Side-chain variants of a minibinder against a lipocalin-domain protein

The target is a lipocalin/cytosolic fatty-acid binding domain-containing protein from Laurasiatheria.

Target sequence, which may be one domain of the protein: MALLLLSLGLSLVSTQELNPQAIVRKNYDMAKVSGVWYSVSMASDDMKRIEKDGDLRVFIQNIESLEDGSLKFNFQFMVLGECVKVAVVCEKTDRNGECTVNYEGDNRVLLSETDYKLYITFHLRNMRNGTETNVLALYGRVPDLSPSFLERFEKVCRKYGLGPQNILSLSDQNDCCKYKK

Starting sequence of the 94-residue minibinder: MSFEELLREEERLFREFLRINRGRTDENEDLLQAFTAFFRFQGVARELREYLEEAERSGGEEFSEEEYERYMRELRENIREMKRALREYKRAHQ

Predicted starting complex, target first:
Amino acid sequence: MALLLLSLGLSLVSTQELNPQAIVRKNYDMAKVSGVWYSVSMASDDMKRIEKDGDLRVFIQNIESLEDGSLKFNFQFMVLGECVKVAVVCEKTDRNGECTVNYEGDNRVLLSETDYKLYITFHLRNMRNGTETNVLALYGRVPDLSPSFLERFEKVCRKYGLGPQNILSLSDQNDCCKYKK
Amino acid sequence: MSFEELLREEERLFREFLRINRGRTDENEDLLQAFTAFFRFQGVARELREYLEEAERSGGEEFSEEEYERYMRELRENIREMKRALREYKRAHQ
Repeated sequence: MALLLLSLGLSLVSTQELNPQAIVRKNYDMAKVSGVWYSVSMASDDMKRIEKDGDLRVFIQNIESLEDGSLKFNFQFMVLGECVKVAVVCEKTDRNGECTVNYEGDNRVLLSETDYKLYITFHLRNMRNGTETNVLALYGRVPDLSPSFLERFEKVCRKYGLGPQNILSLSDQNDCCKYKK
Repeated sequence: MSFEELLREEERLFREFLRINRGRTDENEDLLQAFTAFFRFQGVARELREYLEEAERSGGEEFSEEEYERYMRELRENIREMKRALREYKRAHQ
């Protein structure tokens, strides 16, 4: 009996699927985006910025919803063998689910869609030296989302003119998460 | 300063940043500016290494002293920005 229960417990890891009825695309409750998130995938029209050593290749640790409706993003980077944590506050605008932050240019961050419980997709519009760069980020509540979420992310990317050649998998790419201290 | 000397100086500044930033969870504008300058330096340094490797492979045909100095100016600028940001942080937290 105990051996069977251990087998069942081990076989149930990370199998939840996307529920289309749970997707929210407007009127976001920002308090519900708080908590731990994992970077699962990114897409961009400037791949150098999200590839290894790209300045927009950031790995989310968690999001804090602030009293004024702003979001505090806590990111982590592996740099020269050290795990560096950097926090930024993204200032709320008049648009629900939108905030701005200065980081390697001017950024307008928009929550594109979420189910709150499993995934969230952000769109980043970066303006630097007169050049616009678009980035989409897929975050999961677990590091290993089922394929249905990745398929959904591809559909969102197509709305921004981004195809498979613009998309990177970030699962298991965050060295800080790989080596627990 | 030579490229090697700039790399050593940047490493020294990064170790200083790590000592200050370790254990902090709060947002701070000066620390973010210091990290940003460090990150830009790393990107430019990588590009310069690639540029020098390609110039070597081409037997010097693709080497431009003007382009090399452009990289070096960017590296020095980011060192200066990092120093300034760390100095402002320390001044505000004494």

All structures and binding effects described here are computed predictions rather than measurements.

The first variant takes the starting design as its reference and changes binder Arg46 to Lys. In the second helix, the arginine lies against target Asp53 and forms a salt bridge with it. Predicted binding is essentially unchanged, and the reference stays. Lysine only grazes Asp53, so a positive charge nearby may be enough without a close ion pair.

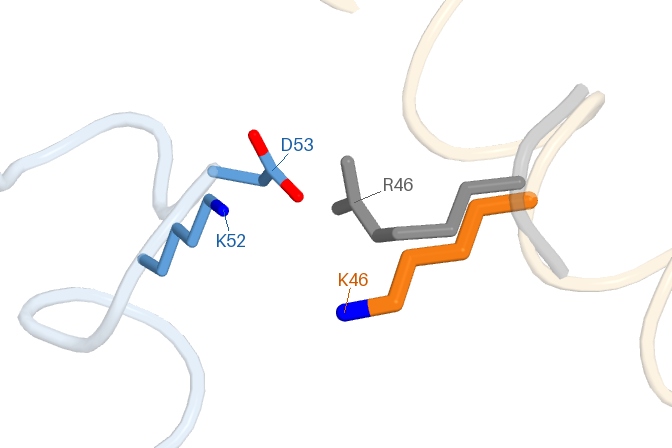
Arg46 to Lys near target Lys52 and Asp53, with the old side chain in gray, the new one in orange and target residues in blue. In every panel, a dashed line is a polar contact in that particular model; the text follows the consensus of the predictions, so the two can differ.

Binder Phe35, also in the second helix, rests on a hydrophobic patch of target Phe77, Val79, Val84 and Val86. Changing Phe35 to Tyr is computed to be unfavorable, and the edit is dropped. The variant cannot be placed reliably on the target, so its contacts are unknown. One possibility is that the added hydroxyl fits poorly among these nonpolar side chains.

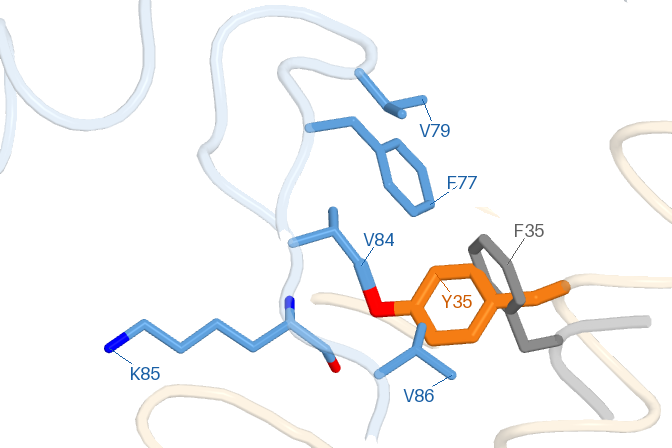
Phe35 to Tyr with target Phe77, Val79, Val84, Lys85 and Val86.

The edit Glu27 to Asp shortens a residue in the binder's loop that touches target Ala87, Val88 and Val89. Predicted binding is improved, and this variant becomes the reference. Aspartate keeps the contacts with Ala87 and Val89 but leaves Val88. Drawing a carboxylate back from a nonpolar stretch of strand may help, although the contacts alone do not explain the gain.

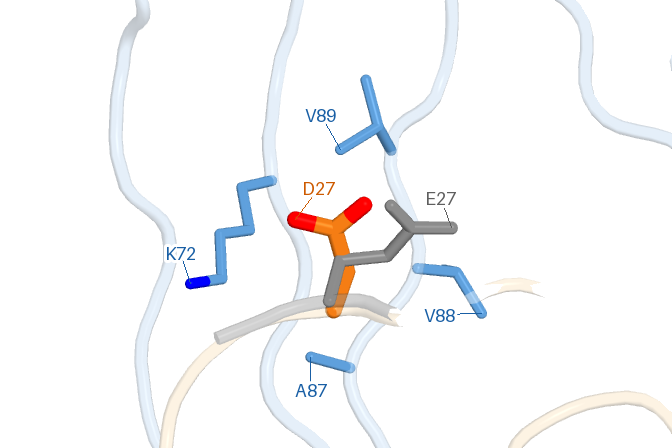
Glu27 to Asp with target Lys72, Ala87, Val88 and Val89.

The adjacent binder residue, Asp26, forms a salt bridge with target Lys72. Changing Asp26 to Val is computed to be favorable and is carried forward. Valine contacts target Val86, and its backbone hydrogen-bonds to the backbones of target Lys85 and Ala87. Binder Thr25 gives up a backbone hydrogen bond to target Lys72 and settles along Lys85, Val86 and Ala87, while binder Asn21 loses its bond to Lys85 and binder Asp27 its contact with Ala87. Because valine is branched at its beta carbon and favors an extended backbone, it probably helps the loop pair with the target strand.

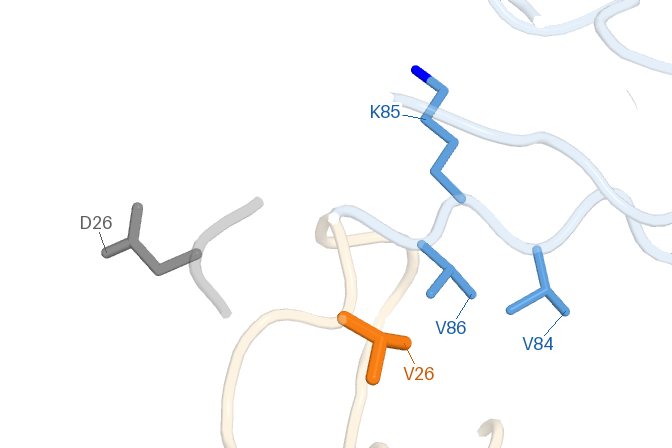
Asp26 to Val with target Val84, Lys85 and Val86, the old binder superimposed on the new pose.

The next edit, Thr25 to Glu, alters the binder residue now lying along target Lys85, Val86 and Ala87. Predicted binding is reduced, so threonine stays. Glutamate touches only Ala87, and two more distant links disappear: the hydrogen bond from binder Thr36 to target Glu104 and the salt bridge from binder Arg46 to target Asp53. A compact, branched residue seems to seat the loop better than a long, charged one.

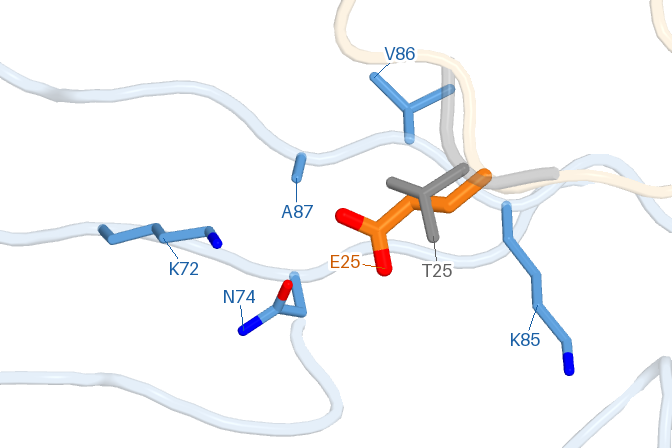
Thr25 to Glu with target Lys72, Asn74, Lys85, Val86 and Ala87.

Changing Arg24 to Glu reverses the charge of a binder loop residue that only brushes target Lys85. This leaves predicted binding about the same, and the reference stands. Glutamate makes equally little contact, while binder Phe39 gains a contact with target Asp53. Position 24 is probably too peripheral for its charge to matter much.

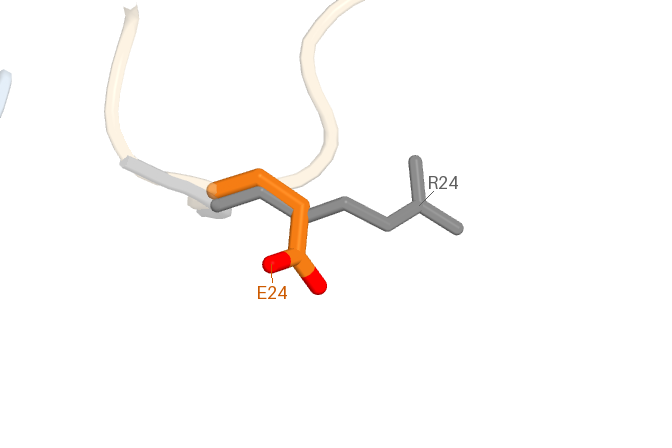
Arg24 to Glu, with no target residue near enough to be shown.

In the second helix, binder Gln42 sits against target Asp53. With the edit Gln42 to Ala, predicted binding is reduced, and glutamine is retained. Alanine has no persistent contact with the target, which suggests that this position needs a longer side chain to reach across the interface.

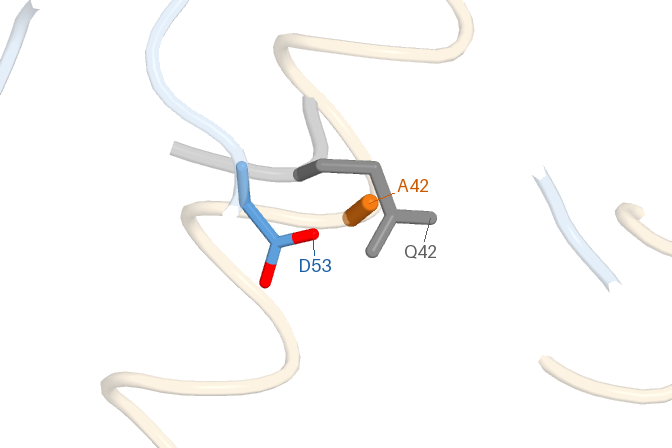
Gln42 to Ala with target Asp53.

Another variant combines Leu18 to Phe, in the binder's first helix, with Arg46 to Gln. The leucine touches target Glu82, and the arginine forms its salt bridge with target Asp53. The pair is computed to be unfavorable, and neither edit is kept. Phenylalanine still meets Glu82 and binder Arg15 gains a hydrogen bond to the backbone of target Leu80, but glutamine holds no stable contact. The lost charge pairing is a plausible cause, though this variant cannot separate the two edits.

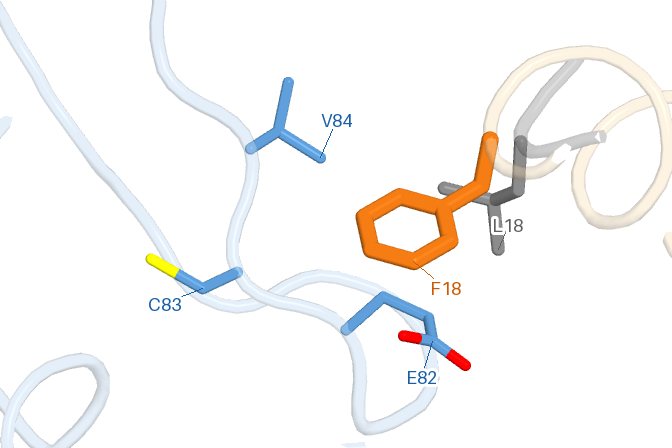
Leu18 to Phe with target Glu82, Cys83 and Val84.

The edit Leu32 to Ala trims a residue of the binder's second helix that leans on target Tyr103. Predicted binding is reduced, and leucine remains. Alanine falls out of steady contact, binder Thr36 loses its links to target Tyr103 and Glu104, and binder Arg46 loses its salt bridge to target Asp53. The leucine's nonpolar bulk may therefore help position the whole helix.

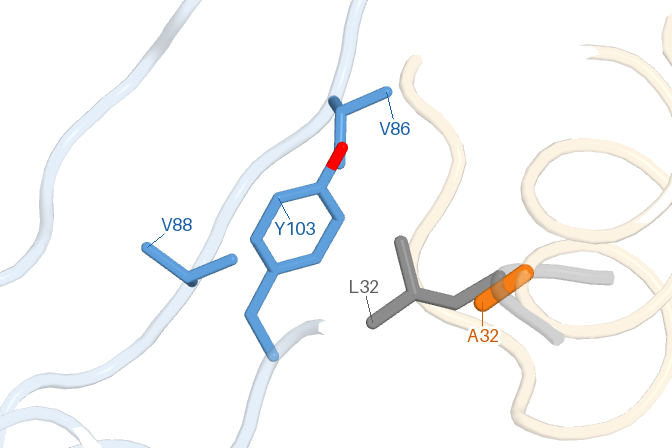
Leu32 to Ala with target Val86, Val88 and Tyr103.

Further along that helix, binder Phe38 touches target Val79. Changing Phe38 to Ala is computed to be favorable, giving a new reference. Alanine makes no lasting contact of its own, but the neighboring binder Phe39 now reaches target Asp53. Removing the ring may let the helix settle more comfortably. The added contact is unlikely to be the whole reason, since it also appears with Arg24 to Glu, without a predicted benefit.

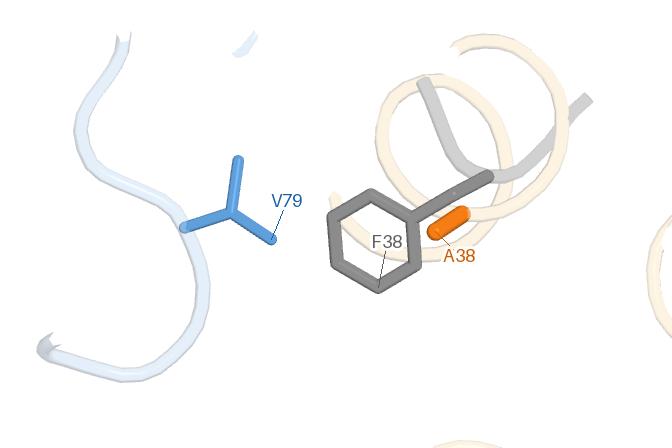
Phe38 to Ala with target Val79.

The edit Arg46 to Gln is now made alone, in a reference where the binder's arginine rests against target Asp53. Predicted binding is reduced, and arginine stays. Glutamine scarcely reaches Asp53, and binder Phe39 loses its contact with that residue. Lysine makes similarly faint contact yet is tolerated in the starting design, so positive charge is the likely requirement. This edit could also account for the result of the earlier pair, leaving the effect of Leu18 to Phe unresolved.

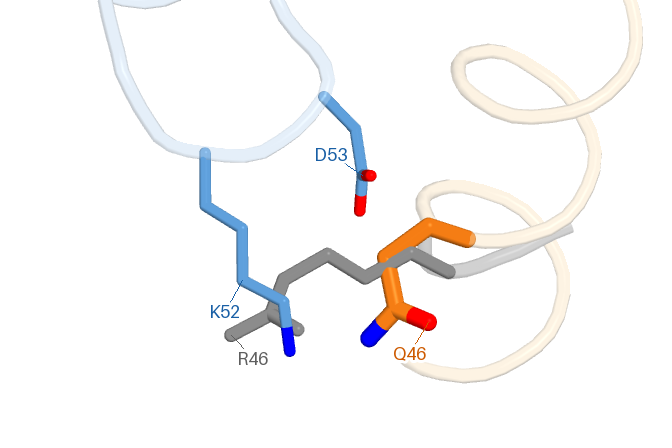
Arg46 to Gln with target Lys52 and Asp53.

Binder Gln42 lies against target Leu80 in the current reference. Changing Gln42 to Arg is computed to be unfavorable and is not adopted. Arginine contacts target Val79 instead, while binder Phe14, Phe35 and Phe39 lose contacts with target Glu82, Val79 and Asp53, respectively. Together with the alanine result, this suggests a site suited to a neutral side chain of medium length, which reaches the target without displacing its neighbors.

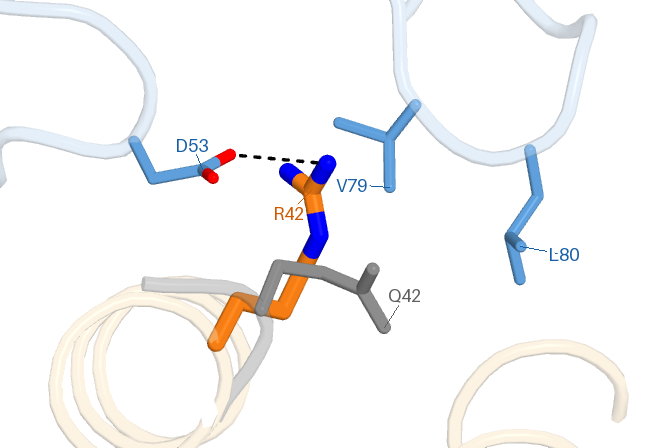
Gln42 to Arg with target Asp53, Val79 and Leu80.

Two edits a turn apart in the binder's second helix come together next: Phe35 to Ala and Phe39 to His. Phe35 covers target Phe77, Val79, Val84 and Val86, while Phe39 spans target Asp53, Gly54, Asp55, Phe77 and Val79. Predicted binding is greatly improved, and both edits enter the reference.

Binder Ala35 only skims target Phe77 and Val84. Binder His39 stays against target Asp55, Phe77 and Val79 and adds a hydrogen bond to the backbone of Gly54. Elsewhere, binder Glu11 meets target Leu80, binder Leu32 meets target Val86, and binder Gln42 shifts its packing from target Leu80 to Asp53. Histidine plausibly suits the border between a polar loop and a nonpolar strand, and less bulk at position 35 may let the helix reseat. Neither edit is tested alone, so the gain belongs to the pair.

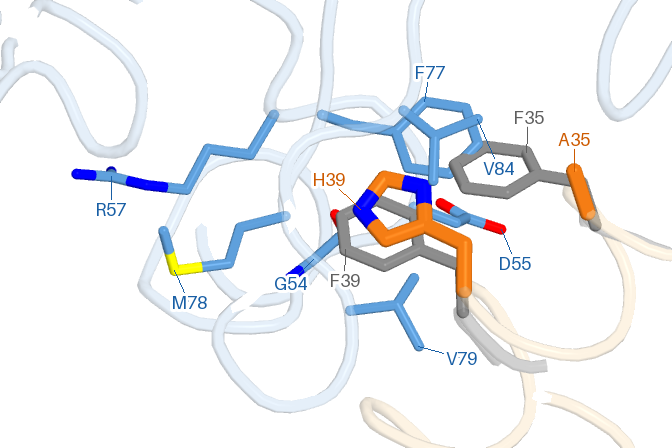
Phe35 to Ala and Phe39 to His with target Gly54, Asp55, Arg57, Phe77, Met78, Val79 and Val84.

The edit Thr36 to Val replaces a hydroxyl with a methyl group on a second-helix binder residue touching target Tyr103. Predicted binding is effectively unchanged, and threonine is kept. Valine contacts both target Tyr103 and Glu104, so the shared branched shape may matter more here than the hydroxyl.

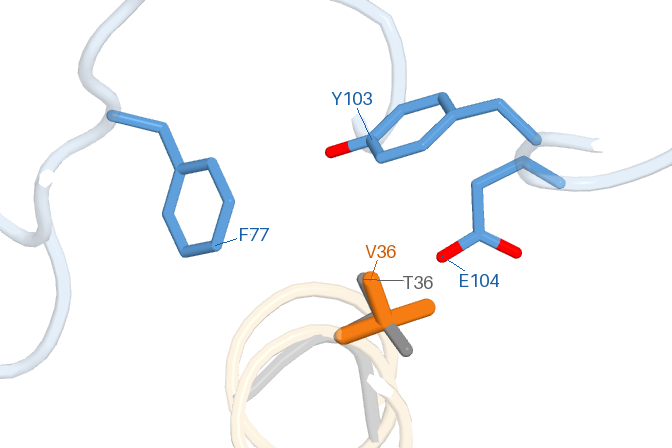
Thr36 to Val with target Phe77, Tyr103 and Glu104.

Back in the loop, binder Asp27 now makes only glancing contact with target Ala87. Changing Asp27 to Trp is computed to be roughly neutral, and the reference holds. Tryptophan spreads over target Lys72, Ala87, Val88 and Val89. The contacts do not explain why this broader coverage brings no predicted gain.

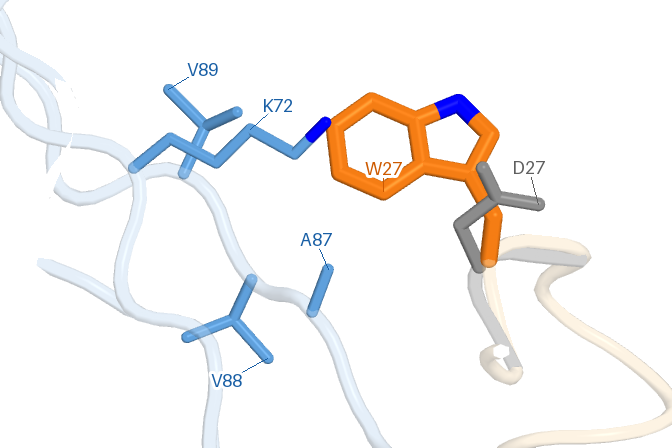
Asp27 to Trp with target Lys72, Ala87, Val88 and Val89.

In the first helix, binder Arg15 forms a salt bridge with target Glu82. After the edit Arg15 to Asn, predicted binding is about the same, and arginine remains. Asparagine has no regular partner on the target. The bridge thus appears to contribute little, as is common when water competes for surface charges.

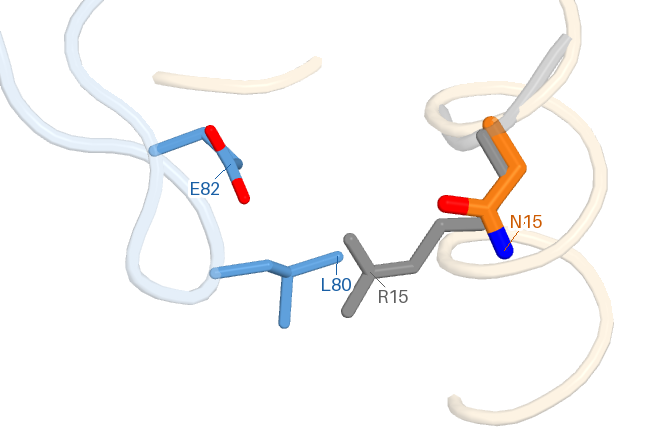
Arg15 to Asn with target Leu80 and Glu82.

The edit Phe14 to Tyr adds a hydroxyl to a ring of the binder's first helix that nestles among target Val79, Leu80, Glu82 and Val84. Predicted binding is nearly unchanged, so phenylalanine stays. Tyrosine preserves these contacts and hydrogen-bonds to the backbones of Val79 and Glu82, while binder Arg15 loses its salt bridge. The new bonds may only repay the cost of removing the hydroxyl from water.

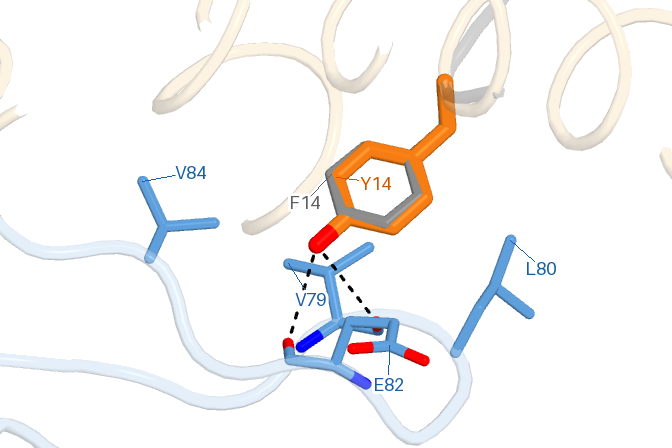
Phe14 to Tyr with target Val79, Leu80, Glu82 and Val84.

The best-ranked design of the series carries Asp26 to Val, Glu27 to Asp, Phe35 to Ala, Phe38 to Ala and Phe39 to His. Its predicted binding is greatly improved over the start, and its interface is modelled with confidence.

Final sequence: MSFEELLREEERLFREFLRINRGRTVDNEDLLQAATAAHRFQGVARELREYLEEAERSGGEEFSEEEYERYMRELRENIREMKRALREYKRAHQ

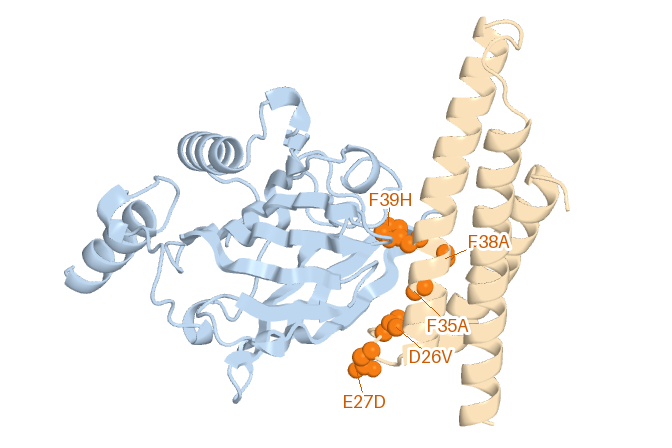
The whole final complex, with the target in pale blue, the binder in pale orange and the side chains that differ from the start as orange spheres.

Against this target, the predictions favor a binder loop that pairs with the strand from target Lys85 to Ala87, using compact, branched residues such as binder Thr25 and Val26. In the first helix, an aromatic ring at binder position 14, either phenylalanine or tyrosine, covers target Val79, Leu80 and Val84. In the binder's second helix, the predictions favor leucine's nonpolar bulk at 32, a small residue at 38, and alanine at 35 together with histidine at 39. They also favor glutamine at binder position 42, which in the final model hydrogen-bonds to the backbones of target Met78 and Leu80, and a positive charge at 46 facing target Asp53.

Binder positions 15, 24 and 36 tolerate the edits tried, and 27 accepts aspartate or tryptophan. The choices predicted to be worth avoiding in the binder are glutamate at 25 or 27, aspartate at 26, alanine at 32, tyrosine at 35, phenylalanine at 38 or at both 35 and 39, alanine or arginine at 42, and loss of the charge at 46. Overall, the predictions favor backbone pairing and well-fitted side chains over added aromatic bulk.